# Fitting a nanobody to the UPF0250 protein DEQ32_07065

This site on DEQ32_07065, a UPF0250 protein from Gammaproteobacteria, mixes hydrophobic side chains with charged ones across a helix, several strands and nearby loops. A binder has to cover the greasy surface without leaving polar groups cut off from water and short of a partner.

Target sequence: MNELEAPNISFPCDYPIKVVGDTRAGLHEDVYEIVLKHDPSLTTDKVSQRTSRKGNFISISFMLRAVGQEQLEALFDDLKKLEAVRMVL

Starting nanobody: QVQLQESGGGLVQAGGSLRLSCAASERSLSTYPNGWYRQAPGKEREFVATINPIGYTSYADSVKGRFTISRDNAKNTVYLQMNSLKPEDTAVYYCAAWDLRNLDEPAYWGQGTQVTVSS

Modelled complex:
């Protein structure tokens, strides 16, 4: 594994993202729709979810086809608009 | 391997401020998500703040508006600026970094630095 890297992201790349939010109906679907808007190649097999031990939080993980800094910034801005989203990695 | 070393903890009166630092060795922090967690006696370690590679930040509700995470890439250091400190902020504070191969939990942790807030 080559772990000596420049601080900049080289586009295009496959970029892993994790969203953590409050458990509520429809959060997975809302996140999926937002990511799909920014990455039309997204498919359900690139997305997974997991519930916290106490059930209060859900995490949603995806592999994004990242094509630029502006795309990522717009994606994160949209995700943070969801009331239930607490953390985006 | 990433080794993380926290500094800047100490004793402070309520309402005061502290800045924690987390210096990393061997690899650049800027290509990974980084964060701060804290653990009070008898409690589980809890999320405080994160910063991702493009600079987006997230905060626990209990610290929003009072704490700020930042990163200095030239120094390979992540900071936590803590303002308006409360006794409830008393804890050991841990620096954390994720490996992009698995974002479920931080892959690397510092040794921790004690923050004590007296009334």
């Amino acid at each position: 594994m080559n772990e000596l890297e420049a601080p900049n992201i080289s586009f295009p790349c496959d970029y892993p993202i994790k969203v953590v939010g409050d458990t509520r109906a429809g959060l997975h679907e809302d996140v999926y729709e937002i990511v799909l808007k920014h990455d039309p190649s997204l498919t359900t097999d690139k997305v997974s979810q997991r519930t916290s031990r106490k059930g209060n939080f859900i995490s949603i993980s995806f592999m994004l086809r990242a094509v630029g800094q502006e795309q990522l910034e717009a994606l994160f801005d949209d995700l943070k608009k969801l009331e239930a989203v607490r953390m985006v990695l | 391997q990433v080794q993380l070393q926290e500094s800047g903890g100490g004793l402070v009166q309520a309402g005061g401020s502290l800045r924690l630092s987390c210096a990393a060795s061997e690899r650049s922090l800027s290509t990974y998500p980084n964060g701060w967690y804290r653990q009070a006696p008898g409690k589980e370690r809890e999320f405080v703040a994160t910063i991702n590679p493009i600079g987006y930040t997230s905060y626990a509700d209990s610290v929003k508006g009072r704490f700020t995470i930042s990163r200095d890439n030239a120094k390979n250091t992540v900071y936590l600026q803590m303002n308006s400190l409360k006794p409830e902020d008393t804890a050991v504070y841990y620096c954390a970094a994720w490996d992009l191969r698995n974002l479920d939990e931080p892959a690397y942790w510092g040794q921790g630095t004690q923050v004590t807030v007296s009334s």

Numbering is sequential along each chain and follows no antibody scheme. All structures here come from a model, and every effect on binding is predicted by scoring them, not measured.

At the start, the binder's CDR2 lays I54 and Y56 against the target helix around F76, and T50 and S58 against the target strand from M87 to L89. In CDR3, W98, L100 and L103 cover target L89 and P16 through K18, while D104 forms a salt bridge with target K18. Each round mutates the binder, starting from the best design so far, and is compared with that design.

## Round 1: P33->M and N52->S

With P33->M and N52->S, computed binding goes down sharply. Both original residues graze target L89, and N52 also brushes target F76 and V88. The variant cannot be placed reliably on the target, so there are no new contacts to explain the loss.

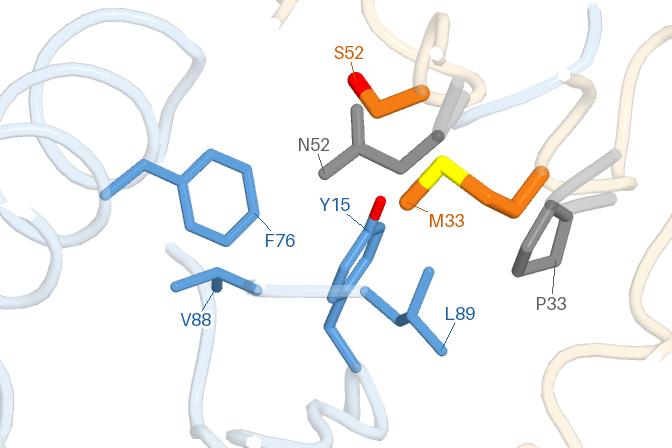
N52->S and P33->M near target Y15, F76, V88 and L89, with old side chains gray, new ones orange and target residues blue. These views use one predicted model apiece and draw its polar contacts as dashes; the text counts only contacts that most of the models share.

## Round 2: R27->K and P33->M

Pairing R27->K with P33->M in CDR1 gives a far lower predicted affinity. Binder R27 has no stable partner to lose, and again the model finds no convincing placement. The shared P33->M is the natural suspect, perhaps because proline helps shape the loop, but it is not tested alone.

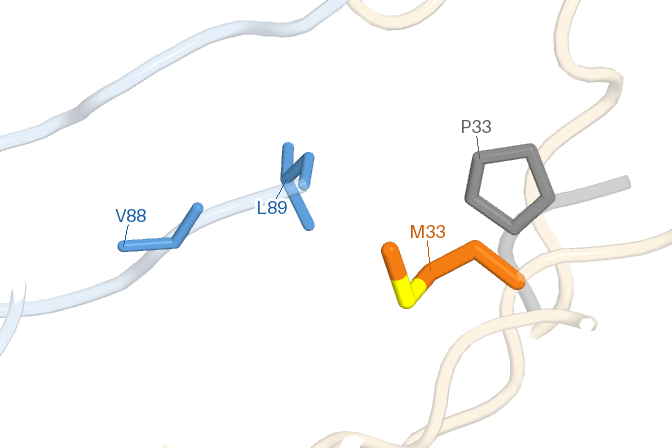
P33->M beside target V88 and L89.

## Round 3: R27->Y

R27->Y leaves computed binding about level. Neither arginine nor tyrosine makes lasting contact with the target, which probably explains why the lost charge matters so little. The starting design stays.

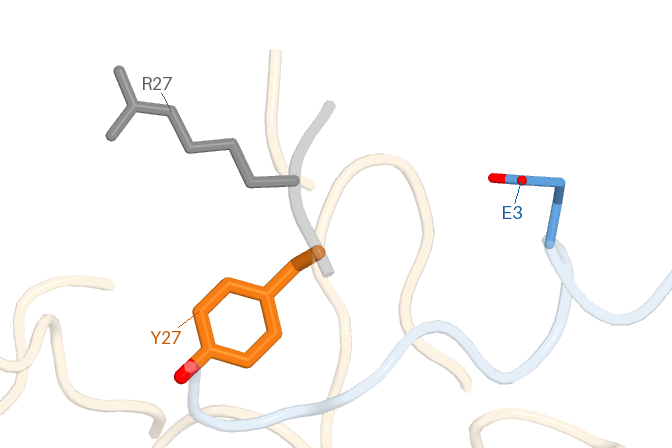
R27->Y with target E3.

## Round 4: N52->F, Y59->K and D104->W

The variant carrying N52->F, Y59->K and D104->W is predicted to bind far worse. Tryptophan cannot replace the salt bridge from binder D104 to target K18, lysine at 59 could repel target R86, and phenylalanine adds bulk at 52. Without a reliable placement, these remain chemical guesses.

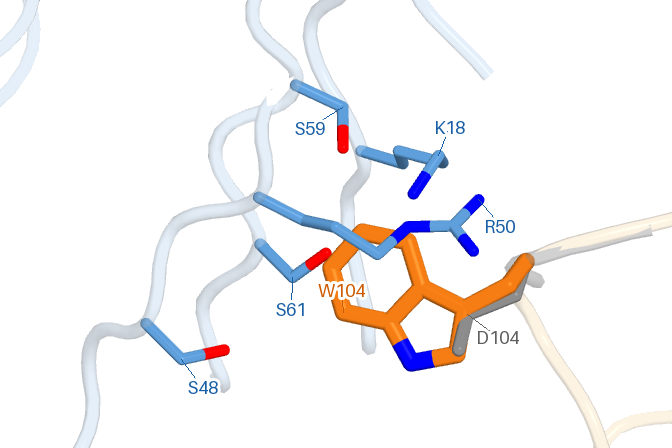
D104->W, with the variant laid onto the earlier design's pose, near target K18, S48 and R50.

## Round 5: Y56->F and L100->I

Y56->F with L100->I makes little difference to predicted affinity, and neither is kept. Binder residue 56 loses its hydrogen bond to target D77, but the ring stays on target F76 and K80 and reaches V88. Isoleucine at 100 meets target P16 as leucine does. The tyrosine hydroxyl therefore looks dispensable.

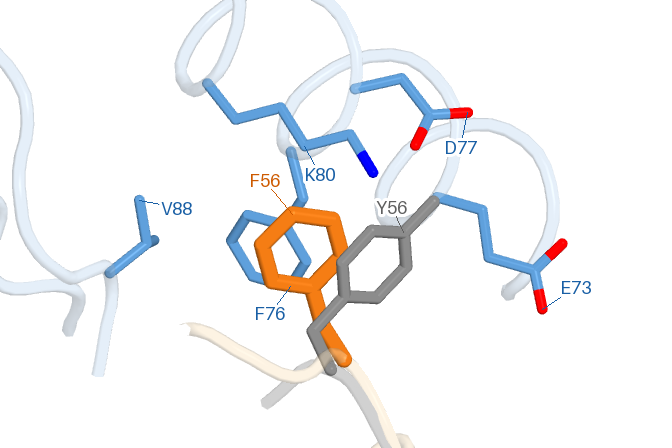
Y56->F among target F76, D77, K80 and V88.

## Round 6: I54->F

With I54->F, the modelled interface improves, and the mutation is carried forward. Isoleucine lies only along the target helix, on Q69, L72, E73 and F76. Phenylalanine keeps L72 and F76 and extends to target I9 and Y15, while binder P53 and L100 also settle against Y15. The larger, flat side chain seems to span a hydrophobic patch shared by helix, strand and loop.

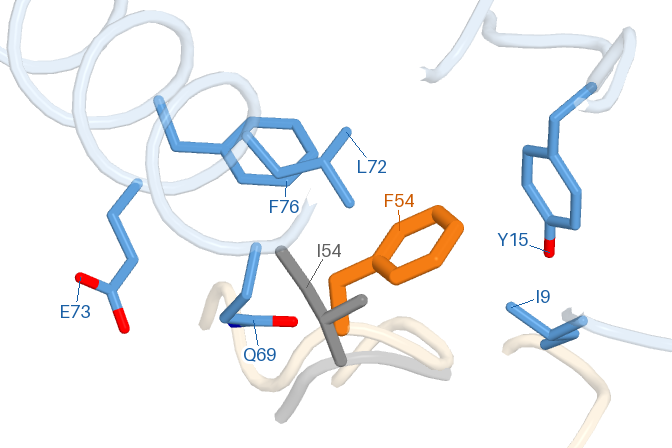
I54->F among target I9, Y15, Q69, L72, E73 and F76.

## Round 7: T50->Y

T50->Y sends computed binding steeply down. The tyrosine retains threonine's contacts with target M87 and L89 and adds a hydrogen bond to the V88 backbone. However, binder S58 loses its own bond to that backbone and its contact with M87, and binder L103 leaves target P16. The ring apparently makes room for itself at the expense of other contacts.

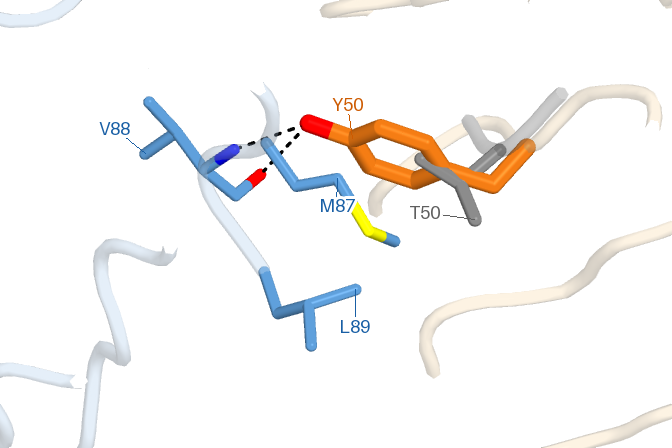
T50->Y against target M87, V88 and L89.

## Round 8: E26->D, P33->M and Y56->I

Together, E26->D, P33->M and Y56->I are roughly neutral by the score and are not retained. Binder I56 keeps target F76 but trades K80 and V88 for L72 and E73. The nanobody shifts, and its F54 gains target F11 while losing F76. Binder D26 has no stable contact, and M33 rests on target L89 as proline does, so methionine is tolerable in this setting.

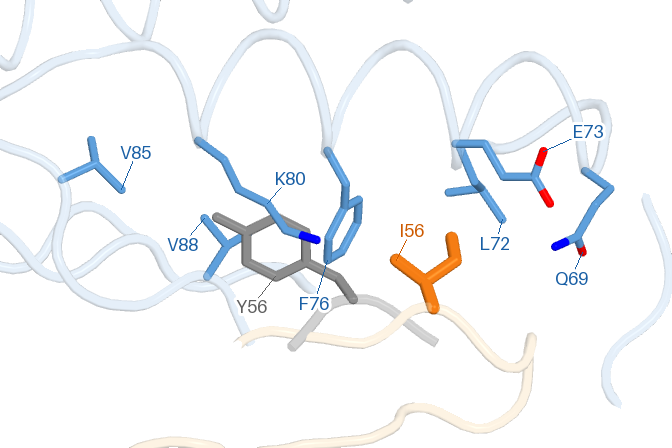
Y56->I with target L72, E73, F76, K80 and V88.

## Round 9: S28->P, T31->L and P53->L

Predicted affinity is higher with S28->P, T31->L and P53->L, and all three enter the best design so far. The new CDR1 residues make no persistent contact, and leucine at 53 lies on target Y15 as proline does. The visible gain is in CDR3, where L103 and D104 form backbone hydrogen bonds with target K18. Altered loop shapes may seat the binder differently, but no single mutation can take the credit.

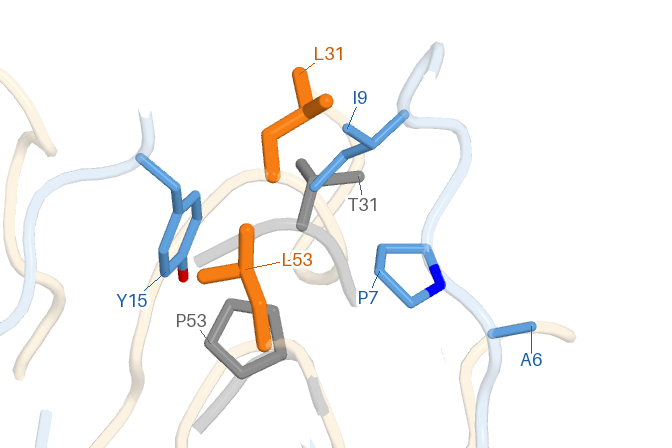
P53->L and T31->L near target A6, P7, I9 and Y15.

## Round 10: Y56->W

Y56->W is predicted to bind about equally well, so tyrosine stays. By now the tyrosine lies on target E73 and F76 and hydrogen-bonds to the E73 backbone. Tryptophan keeps F76 and reaches target I17, L72, L75 and V88. But the binder moves, separating its F54 from target F76 and breaking the salt bridge from its D61 to target R86. Gains and losses plausibly cancel.

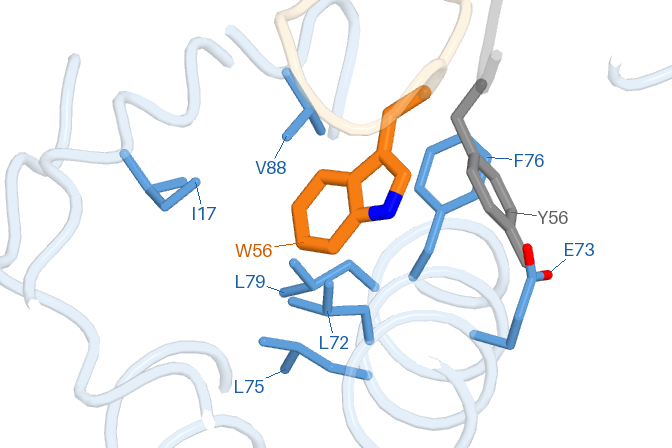
Y56->W among target I17, L72, L75, F76 and V88.

## Round 11: F54->W, S58->D and L103->K

The modelled interface deteriorates badly under F54->W, S58->D and L103->K. Binder W54 still occupies the hydrophobic patch, and D58 preserves serine's contacts, though it brings a charge beside target M87. Lysine at 103 finds backbone hydrogen bonds but gives up leucine's packing against target P16 and I17, and binder D104 loses its backbone bond to target K18. Partly burying new charges may be the cost.

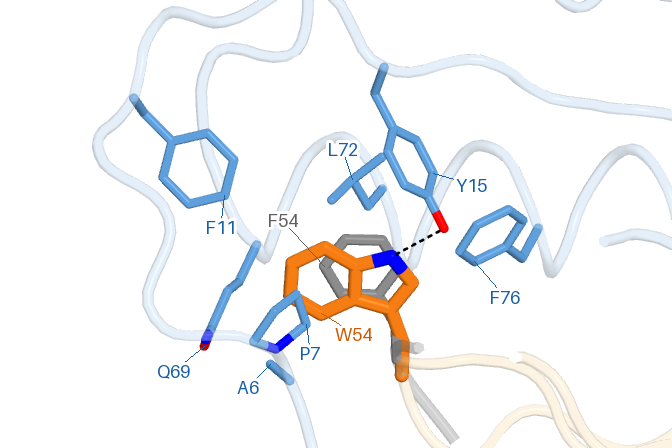
F54->W with target P7, F11, Y15, L72 and F76.

## Round 12: F54->Y and Y56->N

F54->Y plus Y56->N is far inferior by the score. Binder Y54 keeps most of phenylalanine's partners but loses target P7, while N56 holds target F76 and lets go of E73. A hydroxyl in the hydrophobic patch could be costly to strip of water, although the two mutations cannot be separated here.

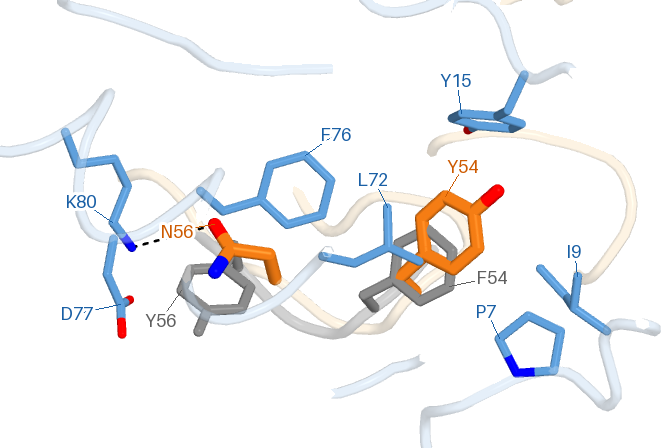
F54->Y and Y56->N near target P7, I9, Y15, L72 and F76.

## Round 13: L100->I and D104->E

Computed binding goes down with L100->I and D104->E. Isoleucine maintains the contacts with target Y15 and P16. Aspartate at 104 forms salt bridges with both target K18 and R50, whereas glutamate keeps only the one to R50, and binder L103 slips off P16. The longer acid may fit less neatly between the two basic side chains.

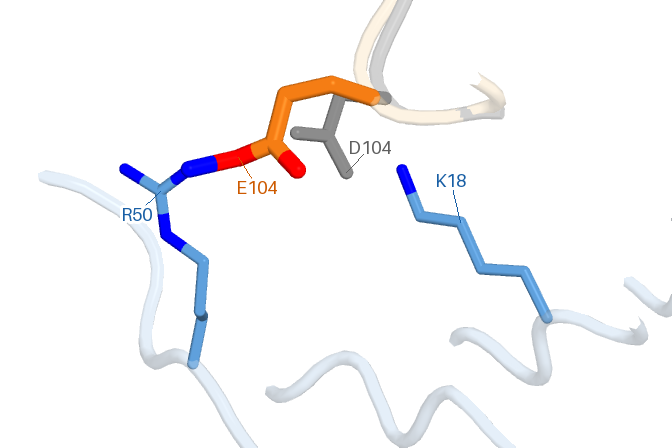
D104->E with target K18 and R50.

## Round 14: F54->L and L103->M

F54->L combined with L103->M yields a much lower predicted affinity. Leucine at 54 touches the same target residues as phenylalanine, though perhaps less snugly. Methionine at 103 abandons target P16 and I17 for L89, and both CDR3 backbone bonds to target K18 disappear. That loosening is a plausible cause, but the missing aromatic ring may also contribute.

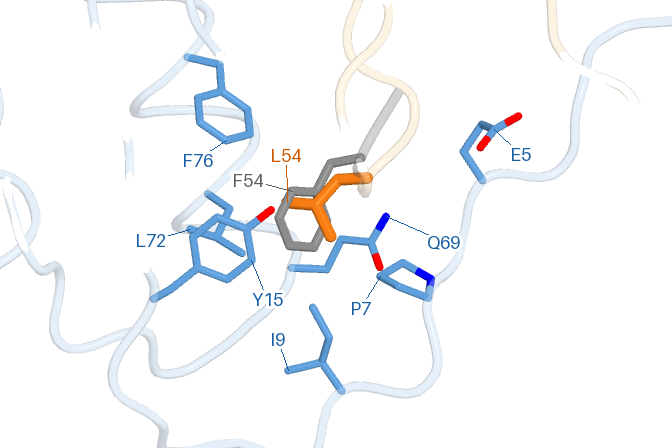
F54->L among target P7, I9, Y15, L72 and F76.

## Round 15: F54->W

On its own, F54->W leaves predicted affinity essentially unchanged and is not adopted. The indole keeps all of phenylalanine's partners, adds target F11 and hydrogen-bonds to target Y15, with no net benefit. This suggests that the loss in round 11 arises from S58->D, L103->K or the combination of mutations.

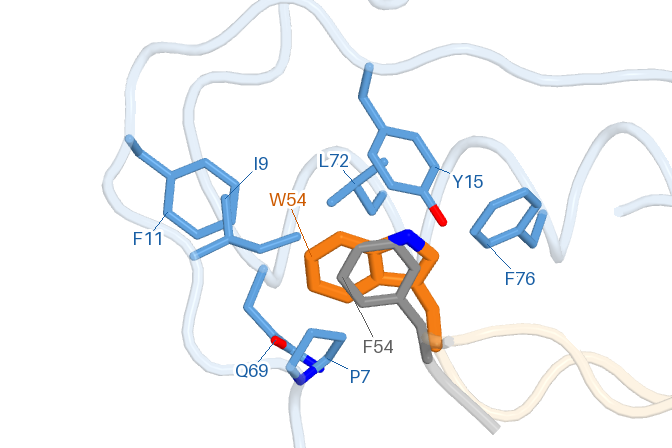
F54->W among target I9, F11, Y15, L72 and F76.

## Round 16: T50->F, L53->V and Y56->L

With T50->F, L53->V and Y56->L, the nanobody is predicted to bind worse. Its F50 keeps target L89 but loses M87, its V53 stays on target Y15, and its L56 lies along the helix without tyrosine's hydrogen bond. The binder shifts, taking F54 off target F76. As in round 7, a ring at 50 may be too bulky, though here it is one change of three.

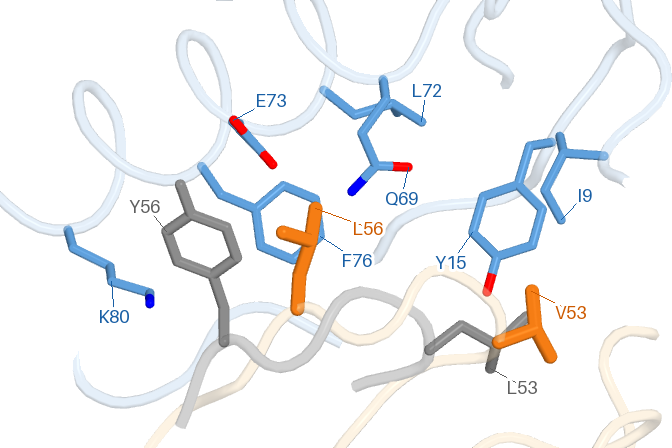
Y56->L and L53->V near target Y15, L72, E73 and F76.

## Round 17: W98->Y, L100->I and L103->I

The CDR3 mutations W98->Y, L100->I and L103->I give a design that is inferior by the score. Binder Y98 still meets target L89, but I100 loses target Y15 and only skims P16, and I103 loses target P16 and I17. Branching close to the backbone may shorten their reach. Since I100 keeps its contacts in rounds 5 and 13, its retreat here probably depends on the accompanying mutations.

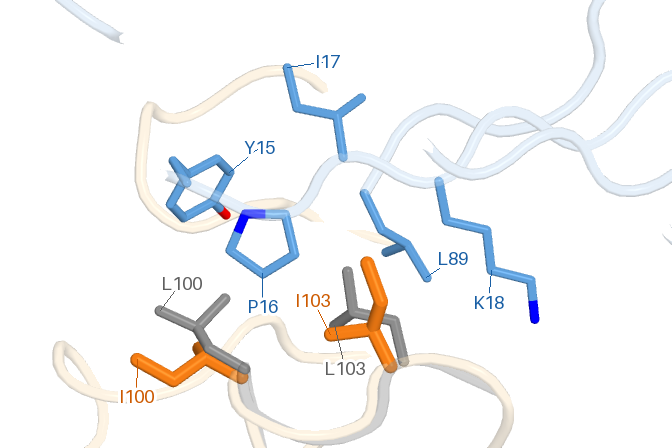
L103->I and L100->I beside target Y15, P16, I17, K18 and L89.

## Round 18: Y56->S and S58->T

Computed binding goes up with Y56->S and S58->T, and both are kept. Serine at 56 retains contact with target F76 while releasing E73. Threonine at 58 gives up the hydrogen bond to the target V88 backbone but nestles against K80, M87 and V88. Its extra methyl group may fit well beside a smaller residue at 56, though neither mutation is tested alone.

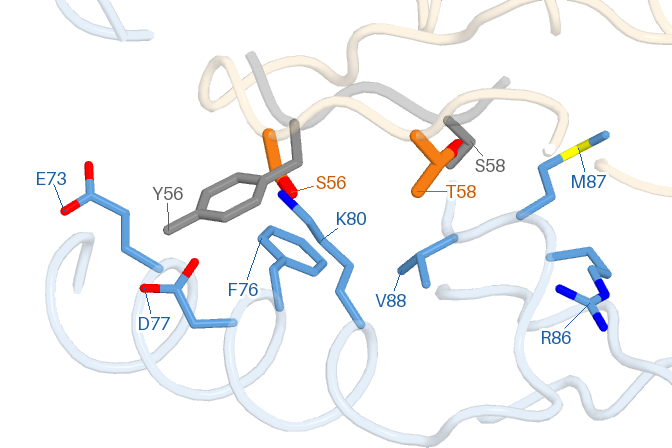
S58->T and Y56->S with target E73, F76, K80, M87 and V88.

## The resulting design and what this target wants

The best design overall comes from round 18 and carries S28->P, T31->L, P53->L, I54->F, Y56->S and S58->T. It is predicted to bind far better than the starting nanobody, and its interface is modelled with confidence.

Final sequence: QVQLQESGGGLVQAGGSLRLSCAASERPLSLYPNGWYRQAPGKEREFVATINLFGSTTYADSVKGRFTISRDNAKNTVYLQMNSLKPEDTAVYYCAAWDLRNLDEPAYWGQGTQVTVSS

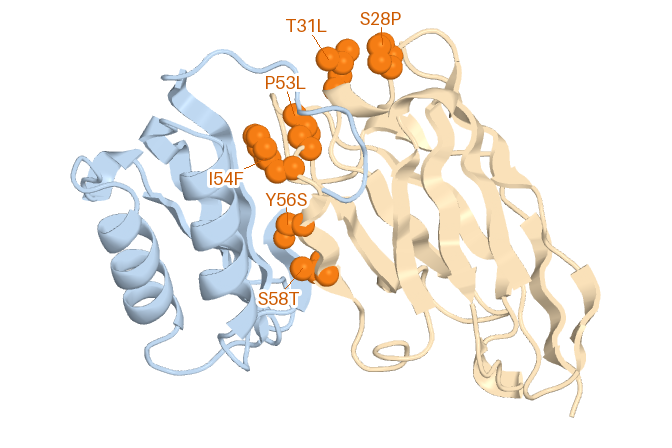
The whole final complex, with the target pale blue, the binder pale orange and side chains that differ from the start as orange spheres.

The predictions favor a hydrophobic aromatic residue at binder position 54, where phenylalanine ends up against target I9, F11, Y15, Q69, L72 and F76. This is the only gain traced to a single mutation, and tryptophan does about as well. Along target M87 to L89, they favor compact threonines at binder 50 and 58, flanked by binder F47 and W98. Position 56 accepts side chains of very different sizes, all touching target F76, and serine there is favored together with T58. Binder P28, L31 and L53 are supported only as a group.

In CDR3, the favored arrangement has leucines at 100 and 103 covering target Y15 through K18, backbone hydrogen bonds to K18, and an aspartate at 104 pairing with target K18 and R50.

The predictions argue most directly against a large ring at binder 50. Less certainly, because the mutations come in combinations, they argue against tyrosine or leucine at 54, a charge at 58, and replacing L103 or D104. Throughout, extra contacts at one side chain are not enough: the predictions favor a residue that fits its own patch while leaving the rest of CDR2 and CDR3 seated.